The target is a prophage protein from Escherichia, possibly just one domain of it. The site combines a helical face with a neighbouring stretch that winds through short helices and loops, and the binder is an antibody Fv.

Target sequence: MTELTKEQLIEEAKLKIAIAKCHPNSEMARVEGELFKIALASLVAEPAGKLHEYKPVGYQRLVDELTMLVKQLAWQLRKAKPGCKLPDKAMDYLERNGLISVEDVLR

Starting design: VH: EVQLQQSGAELVRPGALVKLSCKASGFDITDSDIHWVKQRPEQGLEWIGWINPRVGRVIYDPRFRGKASITADTSSNTAYLQLSSLTSEDAAVYYCATFFRRGSELYDYWGQGTTLTVSA VL: DIQMTQSPSSLFASLGGKVTITCKASQDIPNFLAWFQHKPGKGPRLLIHYAETLAPGIPSRFSGSGSGRDYSFSISNLEPEDIATYYCLQALGLRTFGGGTKLEIK

Predicted starting complex, target first:
């Protein structure tokens, strides 16, 4: 038994859906067709490559808001305690993770 | 010398897709970020988003999510802006930009702009 | 979403004069603000970042000030090459330009 690639699974799902349309009087073909429609939608919906790639509403917004909060706190702390290294560490974490641009780095 | 060379003007039909390029020279794009900005006549500037090619993270303004796709090809040192389902609202000049920090100094570098025209 | 209200939308000024442009943010953006110059046929140019810091090569006749939500940008000793549109940009959150100020010199 050989393992199927994602592309092979997509093509198999398309084939099964087409076959189901050719057998409108078969209850088994109808059920199978509906199952493969769900599978196809799942397979083509994961361009990001993660298993749970339905996007919960607000994940990107949450990351953006937390990034904004960390930037604001880092700036305020540097203003209050100019010798403190914590602002630099916070901004470096954001930069390493691609959450801020080079233009955002405190200097 | 840091330079960003953008692809030439585009004339496209409504509903089409276009991919604009921004080729970097004088630096490796994995050492910086590439930003995209839209400029419509009389309507000012809009920040579309940016890509960190080293990490592969892309940040979009919500108004461009679903319209724009920003990618990079590190082997060709080139960033791309793809625009889909084009309408007259997408007709604009598109700029790419990068930034470098040296100490407290912030340097900006911009491409020459790519004019996109959308017509029947 | 952070909105930037830039005033005025246009300005007329004399050579050698001074102009001031303001931007107001919808929330505090403690100095995460930049000013850009844009001329027709060219890409934008960074003038000021972190509200007050001049970019390399920018003359000292350009200046910025402000804090919290309220920011100002001034050009003194106006020269003909200053004819342009000027934009503020907030960079605390996802970037937002102000509406722009078109400067004309008589």

On the target, the helical face runs from Q60 to W75 and the winding stretch from E95 to R107. Binder residues carry H: or L: for the heavy or light chain, numbered sequentially along each chain rather than by an antibody scheme; residues without a prefix are the target's. All structures and binding effects here are computed, not measured, and may be mistaken. Each trial makes its swaps together on the reference, the best design so far, and is compared with it.

What does H:D33→E/L:A91→L/L:L92→A do to the starting design?

Prediction: It ranks lower. H:E33 keeps the hydrogen bonds to S101 and V102, and L:L91 reaches E103. However, the short L:A92 no longer covers M68 and Q72, which may cost useful packing. Bonds from H:H35 and L:Y50 also disappear.

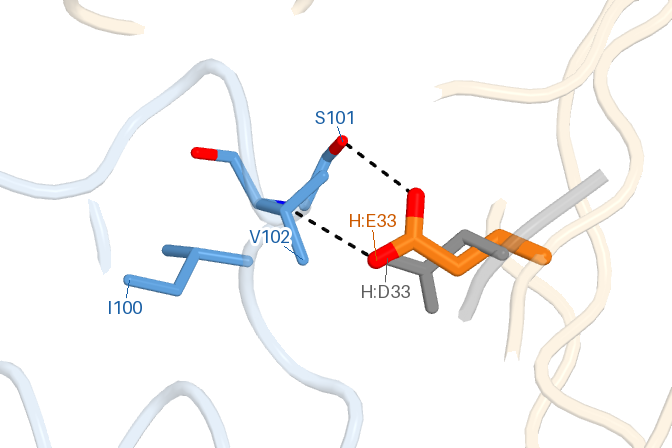
H:D33→E near I100, S101 and V102, with the old side chain gray, the new one orange and target residues blue. In every panel, a dashed line is a polar contact in that particular model; the text goes by what most predictions agree on, which may be fewer bonds.

How does H:N52→W/L:F32→Y fare?

Prediction: Computed binding goes down sharply. In CDR-H2, H:W52 adds contact with E95, while nearby H:R54 loses its bond to the R96 backbone. In CDR-L1, L:Y32 bonds to the K71 backbone and trades W75 for L106. The larger side chains may disturb the fit, as L:Y50 also loses its backbone bonds.

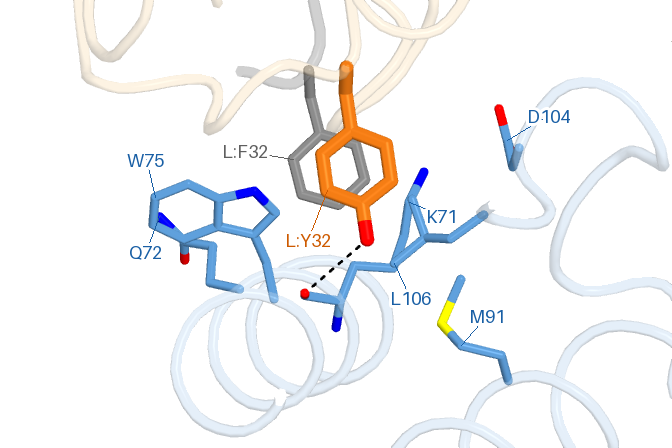
L:F32→Y beside K71, W75, D104 and L106.

What follows from H:R54→P/H:L106→I/L:L94→I?

Prediction: Predicted binding is weaker. Proline cannot donate the hydrogen bonds that H:R54 makes to the E95 and R96 backbone, a plausible source of the loss. The isoleucines change less: H:I106 adds V102 to its E103 contact, and L:I94 stays against D64.

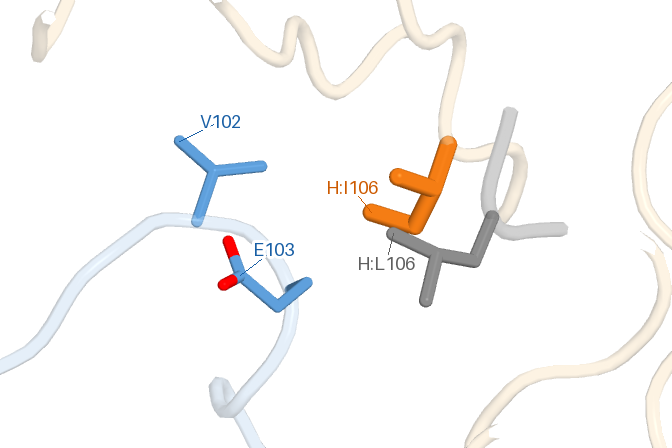
H:L106→I beside V102 and E103.

What about H:S32→N/L:A91→S/L:G93→Y?

Prediction: Predicted affinity rises, and this becomes the reference. In CDR-L3, L:Y93 lays a ring across D64, E65 and M68, where glycine only grazes M68. L:S91 keeps the backbone bond to K71 and adds a hydrogen bond to D104. H:N32 makes no lasting contact, so the light-chain swaps are the likelier contributors.

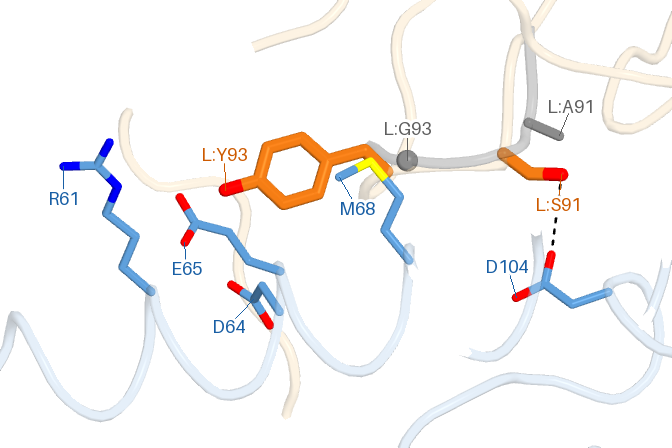
L:G93→Y and L:A91→S with D64, E65, M68 and D104.

How does H:R57→L/H:R101→M/L:F32→G compare?

Prediction: It ranks far lower, and its position on the target is uncertain. In the reference, H:R57 bonds to the N97 backbone and lies along G98 and L99, H:R101 meets V102 and V105, and L:F32 rests against K71 and L106. Changing all three may remove too much support, but the new contacts cannot be read reliably.

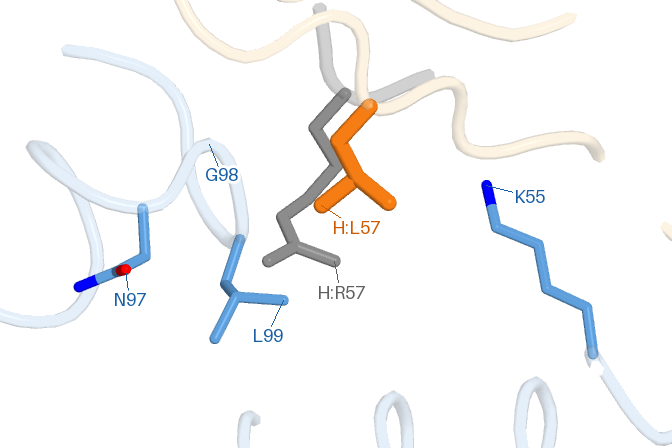
H:R57→L near K55, N97, G98 and L99.

What is the effect of H:F99→Y/L:F32→I/L:R95→Y?

Prediction: The predicted effect is strongly negative. L:Y95 can hydrogen-bond to E103, but without a positive charge it cannot replace arginine's salt bridges to E103 and D104. H:Y99 only brushes E103, which phenylalanine presses against, and L:I32 loses hold of K71 and L106. Weaker pairing with the acidic patch probably contributes.

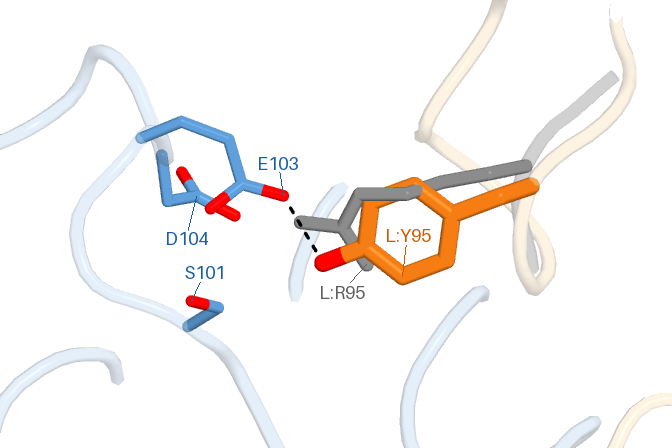
L:R95→Y beside S101, E103 and D104.

Where does H:R101→K/L:T53→R/L:Y93→S land?

Prediction: Computed binding goes down. H:K101 bonds to the backbone of V105 and R107, and L:R53 bonds to the R107 backbone but loses threonine's packing there. L:S93 touches M68 alone, leaving D64 and E65. That suggests the breadth of the tyrosine ring matters, though it is not tested separately.

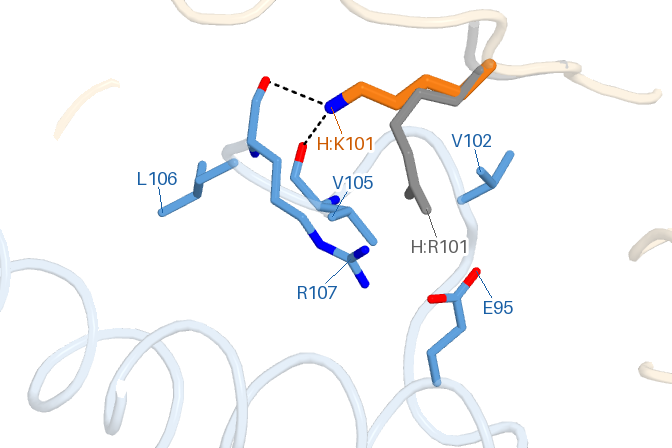
H:R101→K near V102, V105 and R107.

What happens with H:I59→F/H:F99→D/L:T53→G?

Prediction: Predicted affinity falls steeply. H:F59 gains contact with D64 and L99, but H:D99 puts a negative charge next to E103, where repulsion is likely. L:G53 lets go of R107. H:D33 and H:H35 also lose their bonds to S101, and H:H35 its bond to E103.

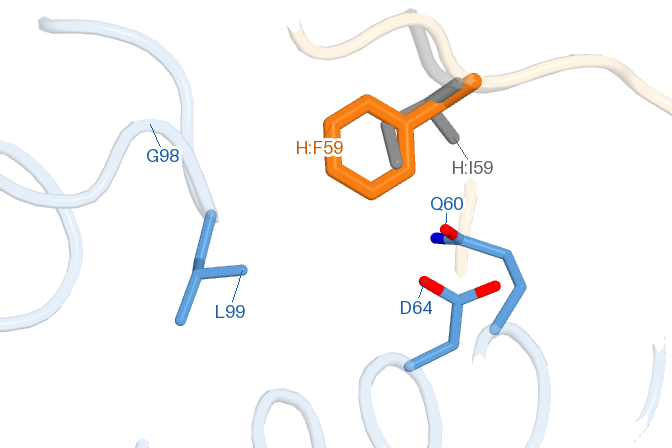
H:I59→F near Q60, D64, G98 and L99, with the old binder laid onto the new pose.

What comes of H:R57→Y/H:R101→I/L:Y50→V?

Prediction: The design ranks lower. H:Y57 keeps L99 but loses G98 and the bond to the N97 backbone. H:I101 retains V102 without V105, and L:V50 seems too short to reach L106 and R107. Each swap thins the contact with the winding stretch, which may explain the decline.

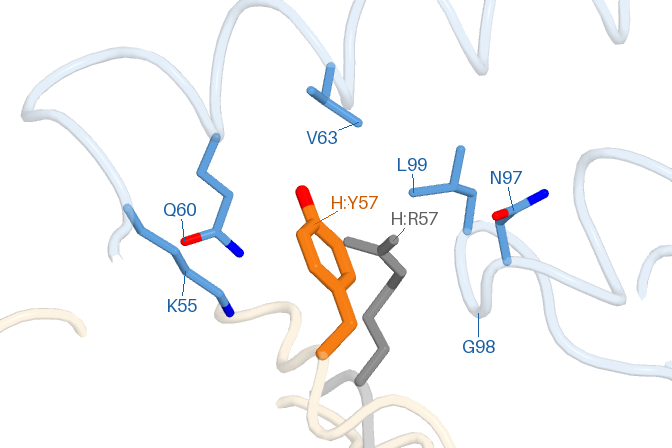
H:R57→Y near N97, G98 and L99.

How does H:R101→P/L:S91→T/L:R95→Y turn out?

Prediction: Predicted binding is much weaker, and no dependable placement on the target emerges. The swaps remove the charge that pairs with E103 and D104, add a methyl group to the serine that bonds to D104, and constrain CDR-H3 with proline. Any of these could matter.

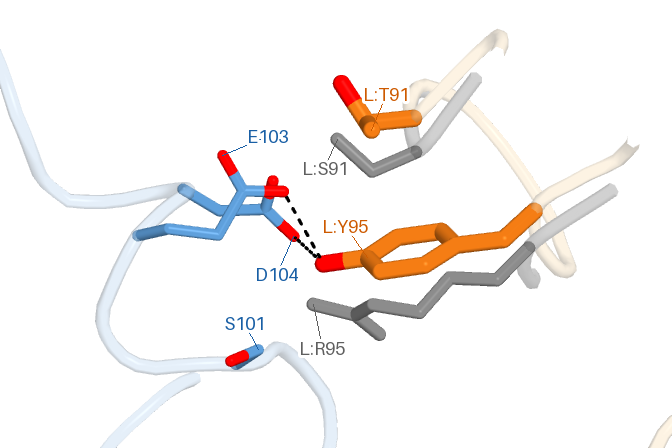
L:R95→Y and L:S91→T near S101, E103 and D104.

What does H:D33→N/L:N31→I bring?

Prediction: Computed binding goes up, and both swaps enter the reference. Unlike aspartate, H:N33 can donate a hydrogen bond, and it makes one to the I100 backbone while staying against S101. L:I31 gives W75 a hydrophobic partner where asparagine hardly reaches it. H:W50 also gains a bond to the G98 backbone. Either swap, or both, may be responsible.

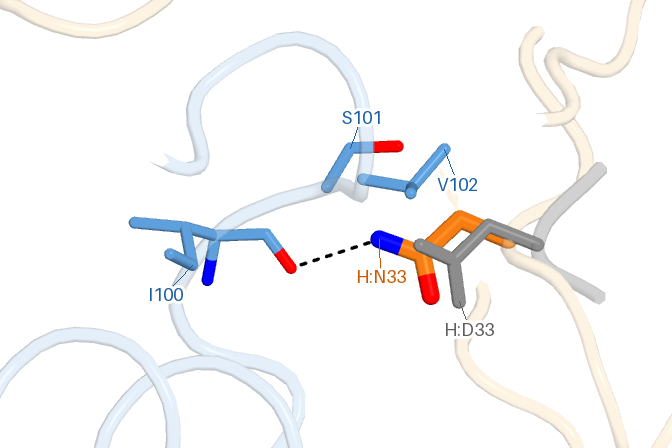
H:D33→N beside I100, S101 and V102.

And L:S91→N/L:L94→R?

Prediction: Predicted affinity is about the same, so the reference stays. L:N91 bonds to D104 and L:R94 forms a salt bridge with D64. Meanwhile H:R65 loses its own salt bridge to D64, and H:W50 its bond to G98. The gains and losses may cancel.

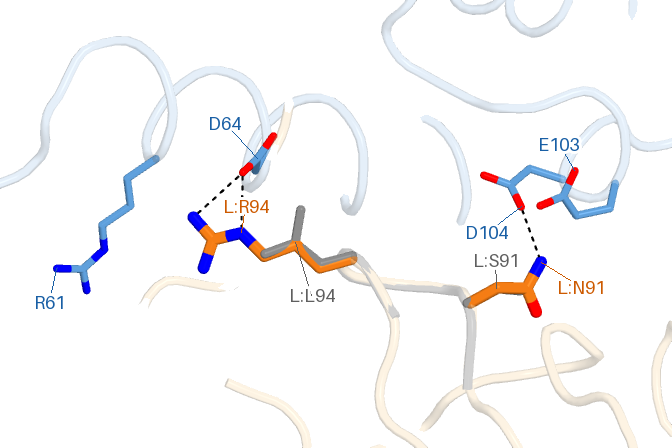
L:S91→N and L:L94→R with R61, D64, E103 and D104.

What results from H:F100→I/L:P30→A/L:Y50→F?

Prediction: This ranks higher and is carried forward as the reference. In CDR-L2, L:F50 gives up tyrosine's bond to the V105 backbone and settles against D104 and L106, while L:F32 also gains D104. Closer packing may outweigh the lost bond. L:A30 still meets W75, and H:I100, like its predecessor, only skims V102.

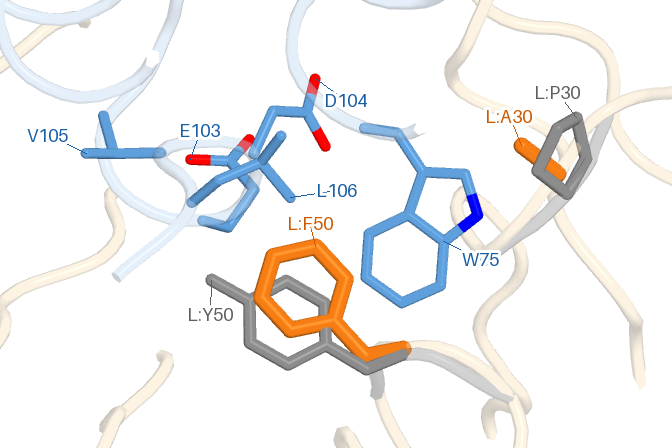
L:Y50→F and L:P30→A with W75, D104, V105 and L106.

How does H:L106→S/L:L94→V perform?

Prediction: Computed binding is essentially unchanged, and the reference is kept. H:S106 still touches E103 and L:V94 still touches D64, so these positions seem to tolerate smaller side chains. Elsewhere, L:H49 gains a bond to the E103 backbone, while H:N33 loses S101 and H:H35 loses E103.

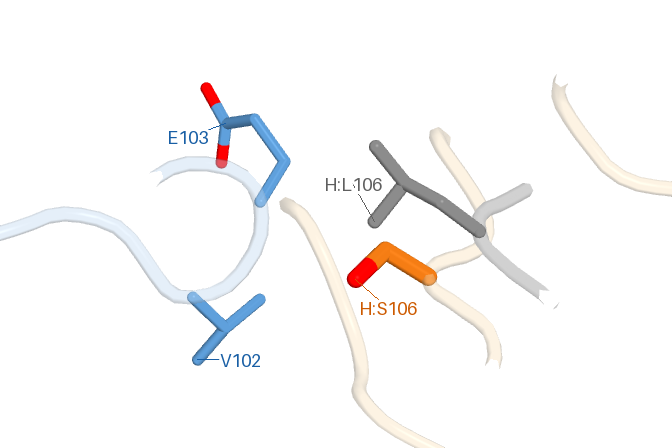
H:L106→S beside V102 and E103.

What is the outcome of H:R54→E/H:R57→S/L:L92→W?

Prediction: Predicted affinity falls a long way. H:R54 has no stable contact in this reference, nor does its replacement. H:S57 loses N97 and L99 and scarcely reaches G98, and neighbouring bonds to G98, I100 and S101 vanish. L:W92 adds packing against K71, but the looser hold on the target loop appears to dominate.

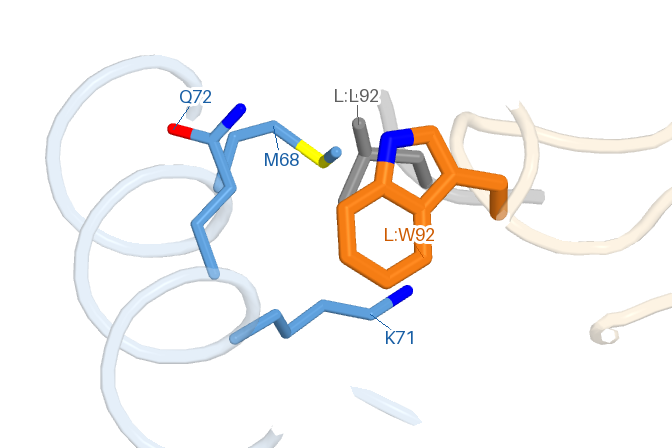
L:L92→W beside M68, K71 and Q72.

Where does L:D28→K/L:F32→M/L:L92→F leave the design?

Prediction: Predicted binding is weaker. L:M32 keeps K71 and D104 but loses L106, hinting that a flexible chain fills this space less well than the phenyl ring. L:F92 adds packing against K71, and L:K28 drops a marginal contact with Q72. These small changes do not single out a cause.

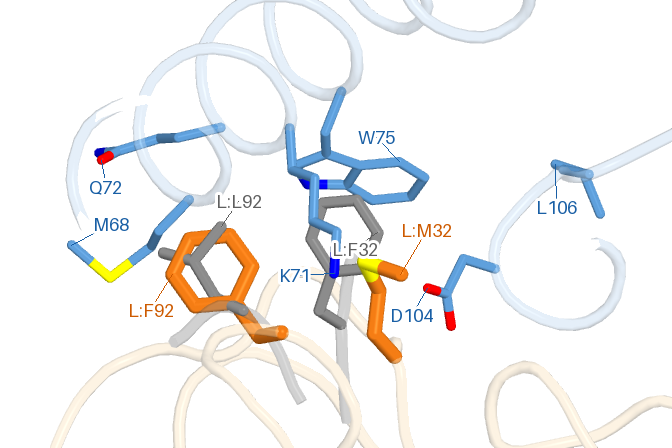
L:L92→F and L:F32→M with M68, K71, Q72, D104 and L106.

What does H:N52→W/H:R57→T/L:L92→W produce?

Prediction: It ranks far lower. H:W52 spreads over R96, N97 and G98 and bonds to the R96 backbone, H:T57 keeps the N97 bond, and L:W92 adds packing against K71. The visible losses, L99 from H:T57 and the I100 bond from H:N33, do not readily explain so large a drop.

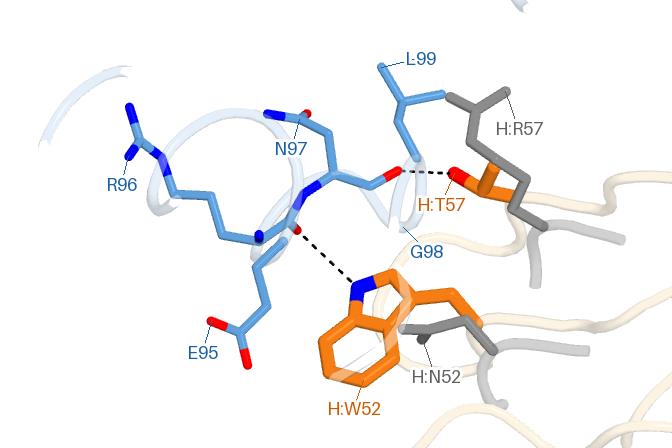
H:R57→T and H:N52→W near R96, N97, G98 and L99.

What about H:N52→E/H:R57→K/L:I31→L?

Prediction: The predicted effect is negative and large. H:K57 keeps the positive charge but loses the N97 bond and L99, and sits close to the like-charged K55. Charge alone thus seems a poor substitute for arginine's shape and hydrogen bonding. H:E52 still meets G98 and L:L31 still meets W75, while H:W50 loses its G98 bond.

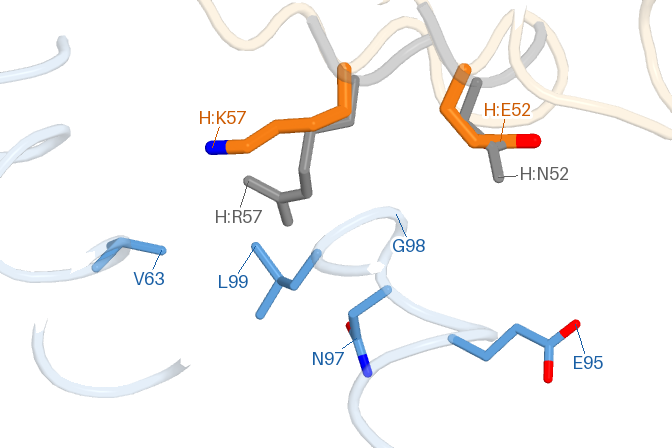
H:R57→K and H:N52→E near E95, N97, G98 and L99.

The best design overall carries H:S32→N/H:D33→N/H:F100→I/L:P30→A/L:N31→I/L:Y50→F/L:A91→S/L:G93→Y. It ranks far higher than the start, and its predicted interface is confidently placed.

Final design: VH: EVQLQQSGAELVRPGALVKLSCKASGFDITDNNIHWVKQRPEQGLEWIGWINPRVGRVIYDPRFRGKASITADTSSNTAYLQLSSLTSEDAAVYYCATFIRRGSELYDYWGQGTTLTVSA VL: DIQMTQSPSSLFASLGGKVTITCKASQDIAIFLAWFQHKPGKGPRLLIHFAETLAPGIPSRFSGSGSGRDYSFSISNLEPEDIATYYCLQSLYLRTFGGGTKLEIK

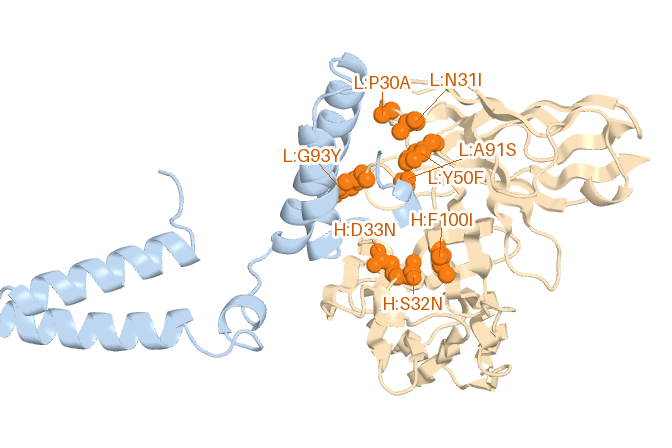
The whole final complex, with the target pale blue, the binder pale orange and side chains that differ from the start as orange spheres.

What does this target want from a binder? Along N97 to S101, the predictions favor hydrogen bonds to the exposed backbone from H:R57, H:W50 and H:N33, with a compact H:N52 beside G98 and H:H35 bonding to S101 and E103. At the acidic E103 and D104, they favor the positive charge of L:R95, a small polar side chain such as L:S91, and uncharged rings at H:F99, L:F32 and L:F50. H:R101 holds V102 despite lying near R107. On the helical face, they favor a broad ring at L:Y93, leucine at L:L92 against M68 and Q72, and a hydrophobic L:I31 against W75.

The predictions argue against a negative charge beside E103, a bulky or acidic replacement for H:N52, and giving up H:R57, L:R95 or L:F32. Every trial replacing H:R101 or L:L92 also ranks lower, whereas L:L94 and H:L106 appear more forgiving. Since the swaps always come in groups, these preferences are inferences, and extra contacts alone do not ensure stronger predicted binding.